# A nanobody against a DUF86 domain-containing protein

The target was a DUF86 domain-containing protein from Sphingomonadaceae. Its modelled site lay mostly on helices, with a few residues in adjoining loops.

Target sequence: MTLNRDIDRLELIIELIDHIRRRLTILTEEPFLRDQDEIDLTSFRLLHIGEAAHKLSEDIKARHPTVPWAAIYQMRNVISHDYPAIIPWRIWDTATTKLDELRALCRAELDNLGE

Starting nanobody: EVQLLESGGGLVQPGGSLRLSCAASGFTIDDDFLSWVRQAPGKGPEWVSGIYGKFDFEYYADSVQGRFTISRDNSKNTLYLQMNSLRAEDTAVYYCARDDENPNLSFGFFWDDWSRGQGTLVTVSS

In silico complex, binder last:
Amino acid sequence: MTLNRDIDRLELIIELIDHIRRRLTILTEEPFLRDQDEIDLTSFRLLHIGEAAHKLSEDIKARHPTVPWAAIYQMRNVISHDYPAIIPWRIWDTATTKLDELRALCRAELDNLGE
Amino acid sequence: EVQLLESGGGLVQPGGSLRLSCAASGFTIDDDFLSWVRQAPGKGPEWVSGIYGKFDFEYYADSVQGRFTISRDNSKNTLYLQMNSLRAEDTAVYYCARDDENPNLSFGFFWDDWSRGQGTLVTVSS
């Protein structure tokens, strides 16, 4: 049960990161920052990345102690609770510069499980 | 060493105006994202306004939209907040803050990760 839930969450995180990457391949920073629909879409994806990452088992989190698990969950909380104060540049910066380590972690954990 | 020094606070009556300044050193403000954040007595920090220097985008919290104006002077490496139509609820210590650029440790969503000065007190009272 726990293993299956972790697999689903790891796969969801990768899927959401890859959706963000594909969308942002065709956008540059200035058009993104002018487009509230793009900001909202990316924020929604980051929210769910943070939720899925928070729900990963403690065994996985313990194997990756350099990942800022509390900060990732705080990202989800800020987006969910403080939407009017979301800073668009922060969404862009997070989406373009801060997801690689998390994606690599998720891939490595899936590979260890025979995925 | 990154340093931010806020000034311009004081006592003002409701409906009055103040201009806050933030002198930056240890970095240039030209392309950075800089913010004003305030903290009222006994309350948590509240983001007020920000400017993204790379494209000159200005951002405002709903509570100050139309009353406050953020600006900067790159030649003086200084950020400003013009505060008009002040209200009692604007009473707070105001901080100039630079977003922490540690991409993997904090995600920049924790206030404690922001570089900031000592603050300047604004009191709006009759």

Every structure and outcome here was computed, and none was measured in an assay. Numbering runs sequentially along each chain rather than by an antibody scheme.

## The three CDR loops

Trial 1 put asparagine in place of Phe55 and tyrosine in place of Phe57 in the binder's CDR2, with leucine in place of Phe110 in CDR3. These swaps were predicted to make it a less potent binder than the starting design. Neither version could be placed reliably on the target, so no contacts explained the loss.

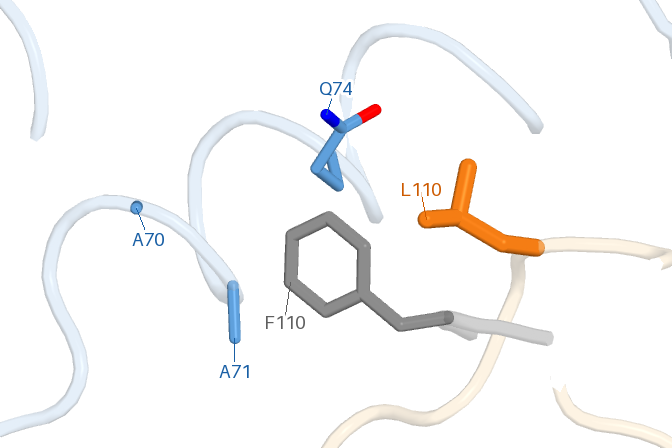
Leucine (orange) in place of binder Phe110 (gray), with target Ala70, Ala71 and Gln74 in blue. Here and below, any dashes link polar atoms that lie close in one sampled model; a bond that most other predictions lack is treated as absent in the text.

In trial 2, serine in place of Tyr52 in CDR2 seemed to diminish predicted affinity. The swap kept a hydroxyl and removed the ring, but with the binding mode still uncertain, the ring's role was unclear.

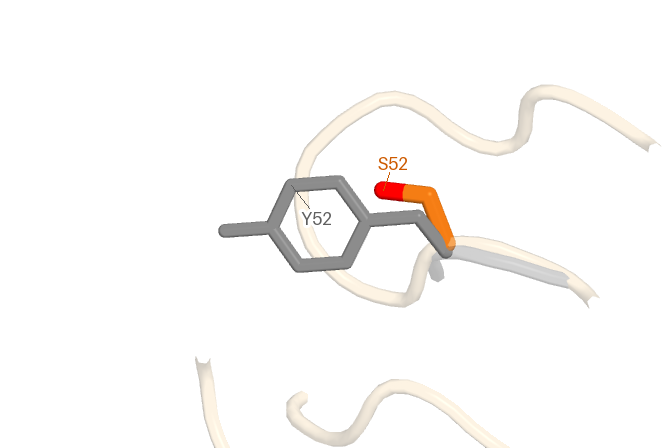
Serine in place of binder Tyr52, with the old binder laid onto the new pose and no target residue near enough to draw.

Trial 3 combined glutamate in place of Phe33 in CDR1, asparagine in place of Tyr52 and leucine in place of Phe109 in CDR3. Our model suggested that recognition was about unchanged, and the starting design remained the running best. A defined pose did emerge, with Leu109 against target Met75, Ile79, Arg90 and Ile91, and Glu33 and Asn52 against target Trp89. However, Glu33 also lay near target Glu29, where repulsion between carboxylates may have offset any gain.

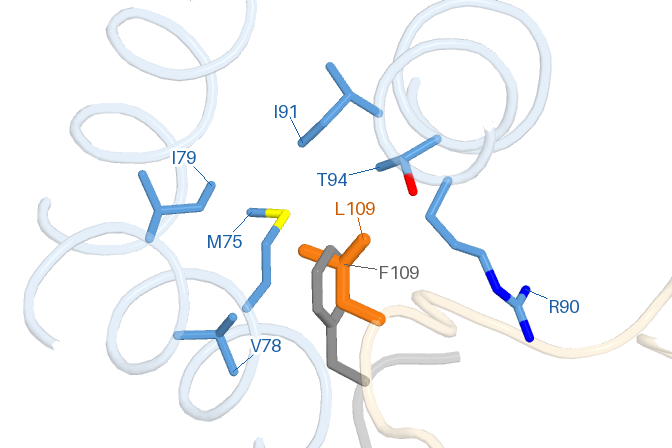
Leucine in place of binder Phe109, with target Met75, Val78, Ile79, Arg90, Ile91 and Thr94.

In trial 4, tryptophan in place of Tyr52, with glutamine in place of Asp100 and arginine in place of Leu105 in CDR3, appeared to impair modelled binding. The ring grew and CDR3 became less negative, but there was no dependable pose to show whether either mattered.

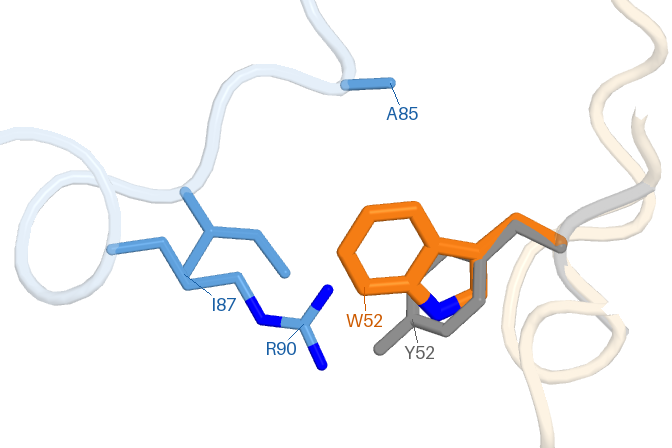
Tryptophan in place of binder Tyr52, with the old binder laid onto the new pose beside target Ala85, Ile87 and Arg90.

Trial 5 brought histidine in place of Tyr52, serine in place of Asn104 in CDR3 and leucine in place of Phe109. The binder was predicted to be about as potent as the running best, and the swaps were dropped. Its position remained unresolved, leaving no contacts to interpret.

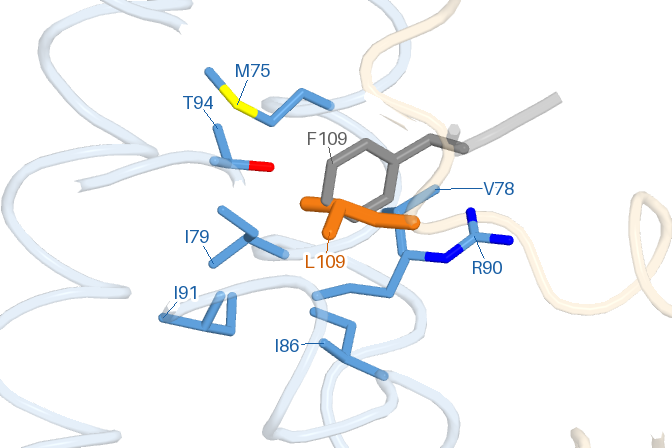
Leucine in place of binder Phe109, with target residues including Met75, Ile79, Ile86 and Ile91.

In trial 6, asparagine in place of Phe33 seemed to enhance predicted affinity, giving a new running best. This swap alone turned an uncertain placement into a defined one, with Asn33 resting on target Trp89. A compact, neutral amide plausibly fitted there better than a phenyl ring, without the charge that glutamate had brought near target Glu29.

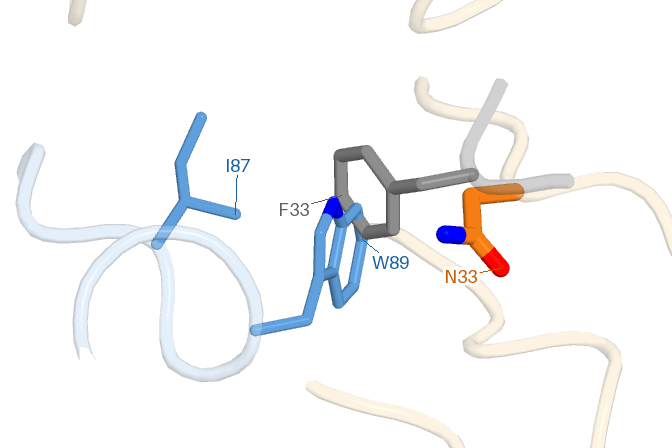
Asparagine in place of binder Phe33, with target Ile87 and Trp89.

## The aromatic side chains of CDR2 and CDR3

Trial 7 put tyrosine in place of Phe55 and, in CDR3, tyrosine in place of Phe107 and serine in place of Gly108. Our model suggested that these greatly hindered recognition, and the defined pose was lost. Phe55 had lain on target Glu29, Glu30 and Leu33, while Gly108 only grazed target Arg90. Phe107 had occupied a largely nonpolar pocket formed by target Pro68, Ala71, Ile72, Met75, Thr94, Lys98 and Leu99. Burying a hydroxyl there could have been costly, although no swap was isolated.

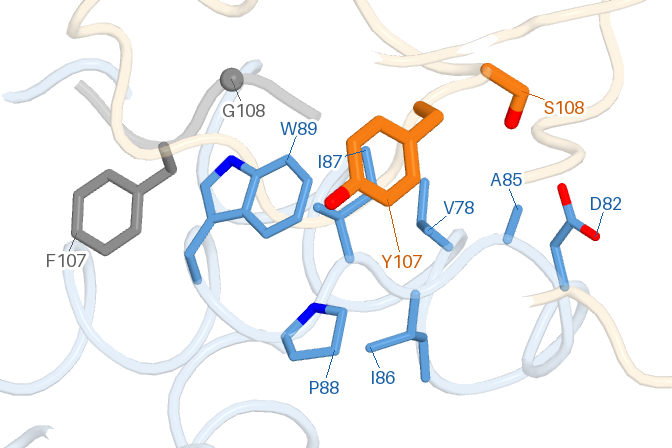
Tyrosine in place of binder Phe107 and serine in place of Gly108, laid onto the earlier pose, with target residues including Val78, Asp82, Ile87 and Trp89.

In trial 8, leucine in place of Trp114 in CDR3 appeared to impair computed binding. The indole had leaned on target Ile87, whereas leucine found no lasting partner, probably for lack of reach. The binder shifted, bringing Tyr52 and Tyr59 onto target Ile87 and Phe107 onto target Val78. Meanwhile, Tyr52 lost its hydrogen bond to target Glu29 and its packing against that residue and Leu33.

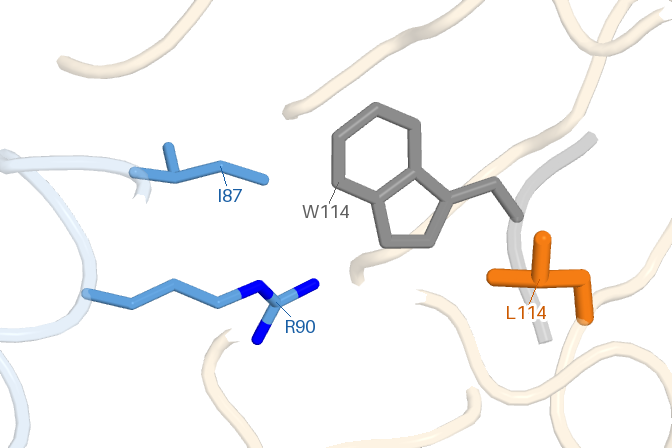
Leucine in place of binder Trp114, with target Ile87 and Arg90.

Trial 9 introduced isoleucine in place of Phe57, leucine in place of Phe109 and glycine in place of Phe110. Together they were predicted to render the binder more potent, and it became the running best.

Ile57 kept the old ring's contacts with target Leu33 and Arg34 but left Glu30. Nearby, binder Phe55 traded packing on target Leu33 for a backbone hydrogen bond to Arg34. Leu109 retained target Met75, Arg90 and Ile91, exchanged Val78 for Ile79, and hydrogen-bonded main chain to main chain with target Ile87. Phe110 had touched target Gln74, whereas glycine merely brushed Ala85, Ile87 and Arg90. Shedding bulk may have let CDR3 settle closer, though the credit belonged to the whole set.

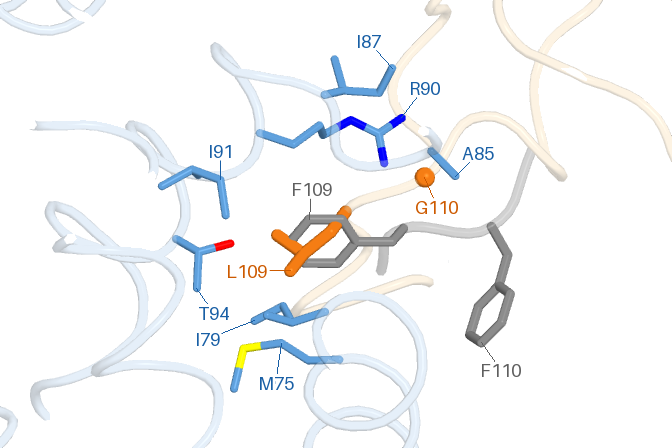
Leucine in place of binder Phe109 and glycine in place of Phe110, with target residues including Met75, Ile79, Ile87 and Arg90.

In trial 10, tyrosine in place of Phe55, threonine in place of Ile57 and aspartate in place of Trp111 in CDR3 seemed to diminish predicted affinity sharply. No reliable pose survived. Phe55 and Ile57 had covered target Glu29, Glu30, Leu33 and Arg34, and Trp111 had covered target Ala85 and Ile87. A carboxylate would be a poor partner for that last, nonpolar pair, and threonine may also have weakened the packing on Leu33.

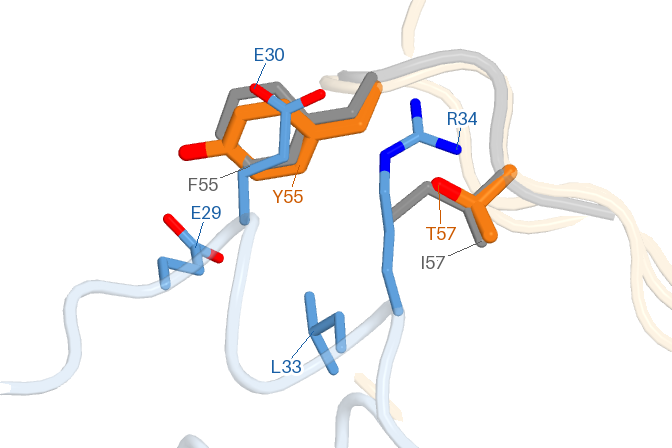
Tyrosine in place of binder Phe55 and threonine in place of Ile57, laid onto the earlier pose, with target Glu29, Glu30, Leu33 and Arg34.

Trial 11 placed tyrosine in place of Lys54 in CDR2, with histidine in place of Ser106 and isoleucine in place of Phe107 in CDR3. Our model suggested that recognition suffered badly, and the placement became uncertain. Lys54 had formed a salt bridge with target Glu29, Ser106 had touched target Pro68, and Phe107 had filled its pocket. Losing the charge, crowding the proline or filling the pocket less well could each have contributed.

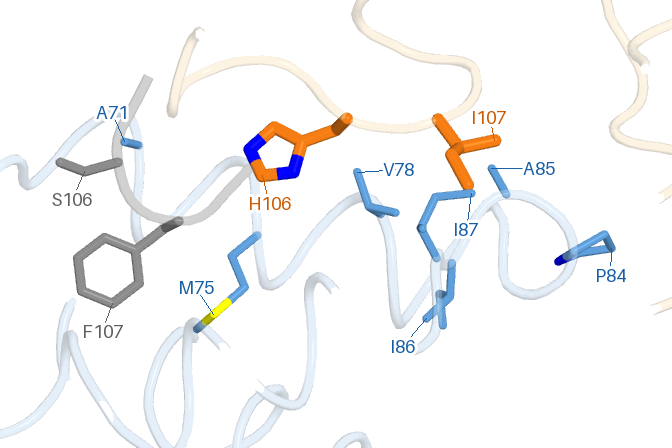
Isoleucine in place of binder Phe107 and histidine in place of Ser106, laid onto the earlier pose, with target residues including Ala71, Met75, Val78 and Ile87.

In trial 12, glutamate in place of Ile57, tryptophan in place of Tyr59 in CDR2 and glutamate in place of Gly110 appeared to impair modelled binding severely. Again the pose was undefined. Tyr59 had rested on target Pro88 and Trp89 while hydrogen-bonding to the backbone of Leu33, a geometry an indole would struggle to copy. The glutamates may also have hurt, by replacing a hydrophobic contact with target Leu33 and adding bulk and charge beside target Ala85 and Ile87.

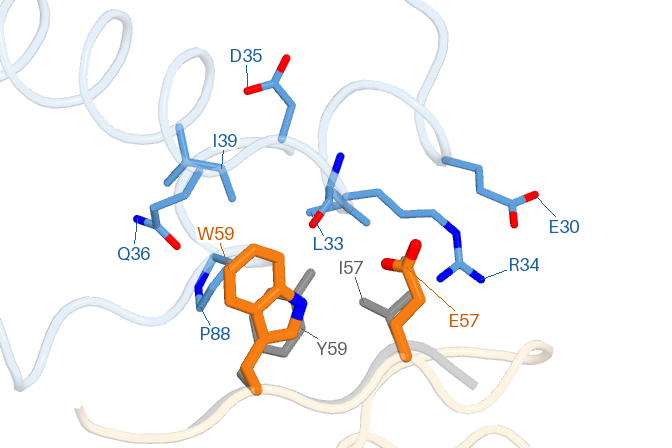
Tryptophan in place of binder Tyr59 and glutamate in place of Ile57, laid onto the earlier pose, with target residues including Leu33, Arg34 and Pro88.

## Around target Glu29, Arg90 and Lys98

Trial 13 combined tyrosine in place of Phe55, serine in place of Gly108 and isoleucine in place of Trp111. The predicted result was a more potent binder, which became the running best. Tyr55 kept the phenylalanine's contacts and added a hydrogen bond to target Glu29 and packing on Leu33. Ser108 kept glycine's backbone hydrogen bond to target Arg90 and also engaged it through the hydroxyl. Ile111 stayed on target Ile87 but left Ala85. Elsewhere, framework Trp47 met target Pro88, the backbone of Gly110 bonded to target Arg90, and Ser106 left target Pro68.

Tyr55 had featured in the steep losses of trials 7 and 10, and Ser108 in trial 7. Those losses therefore probably arose from the accompanying swaps or the different background.

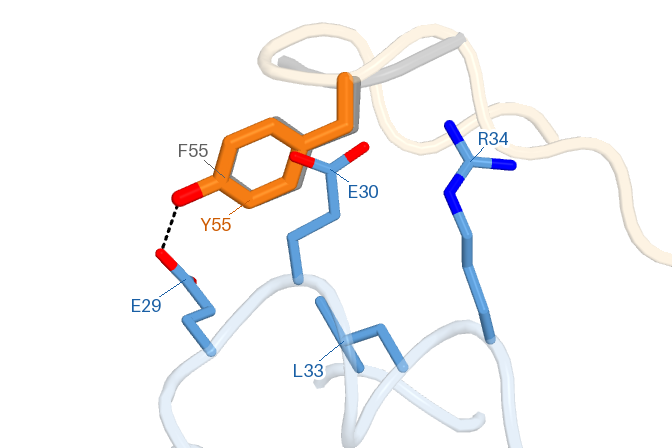
Tyrosine in place of binder Phe55, with target Glu29, Glu30, Leu33 and Arg34.

In trial 14, histidine in place of Tyr52 seemed to diminish predicted affinity. The smaller ring still touched target Leu33 and Trp89 but lost its packing and hydrogen bond with Glu29, probably because it was too short. The salt bridge from binder Lys54 also went, as did Trp47's contact with target Pro88 and Leu109's backbone bond to target Ile87, although Leu109 gained target Val78.

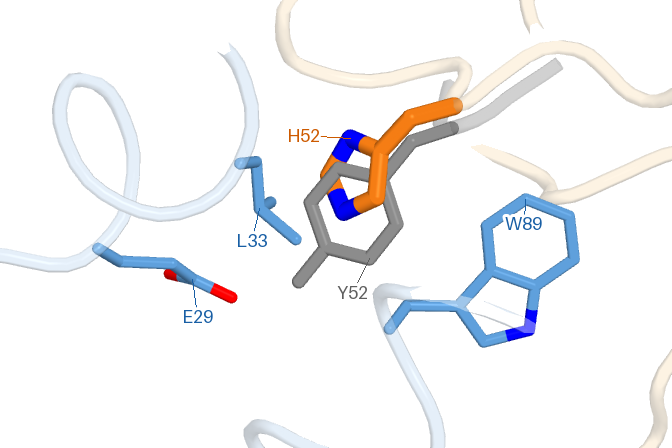
Histidine in place of binder Tyr52, with target Glu29, Leu33 and Trp89.

Trial 15 put serine in place of Asp30 in CDR1, with alanine in place of Ser106 and glutamate in place of Asp112 in CDR3. Our model suggested that recognition was essentially unaffected, so the running best stood. Binder positions 30 and 112 made no persistent contact before or after. Alanine lay on target Lys98 as serine had, implying little need for that hydroxyl.

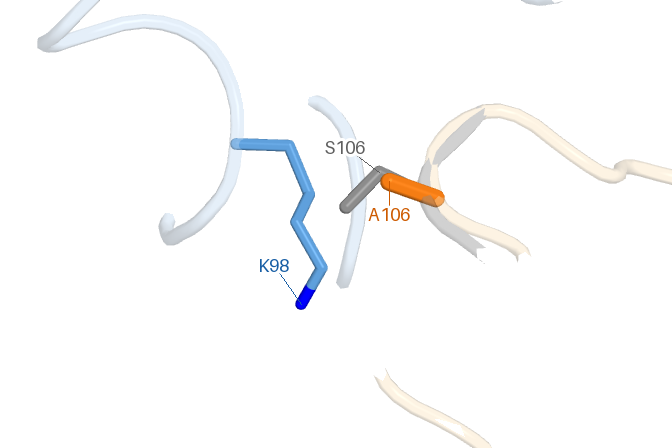
Alanine in place of binder Ser106, with target Lys98.

## The whole interface

The overall best came from trial 13 and was predicted to bind far better than the start, with a confidently modelled interface. It carried Asn33, Tyr55, Ile57, Ser108, Leu109, Gly110 and Ile111.

Final nanobody: EVQLLESGGGLVQPGGSLRLSCAASGFTIDDDNLSWVRQAPGKGPEWVSGIYGKYDIEYYADSVQGRFTISRDNSKNTLYLQMNSLRAEDTAVYYCARDDENPNLSFSLGIDDWSRGQGTLVTVSS

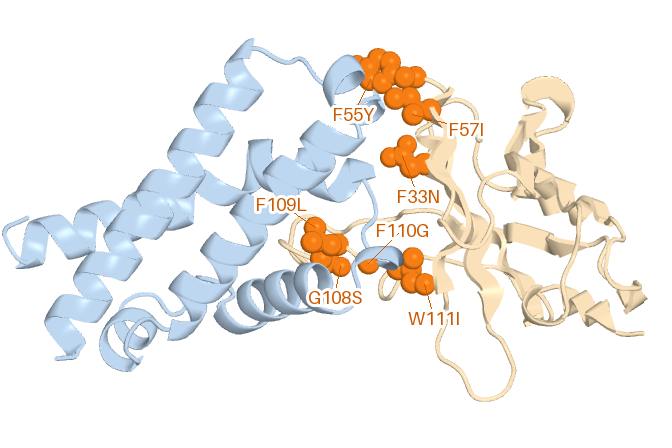
The final complex, with the target pale blue, the binder pale orange and side chains that differ from the start as orange spheres.

The predictions favored a binder that met target Glu29 with hydroxyls from Tyr52 and Tyr55 and a positive charge from Lys54. Alongside, they favored hydrophobic Ile57 on target Leu33, and Tyr59 and a small, neutral Asn33 on target Trp89. In CDR3, Phe107 and Leu109 covered the nonpolar surface around target Met75, while Ile111 and the large ring of Trp114 covered target Ile87. Target Arg90 was held by salt bridges from Asp99 and Asp113, neither of which was varied, and by hydrogen bonds from Ser108 and the Gly110 backbone.

Single swaps argued against shortening binder Tyr52 or Trp114. Less certainly, since these swaps came in groups, the predictions disfavored replacing Lys54, Tyr59 or Phe107, and placing acidic side chains at binder positions 57, 110 or 111.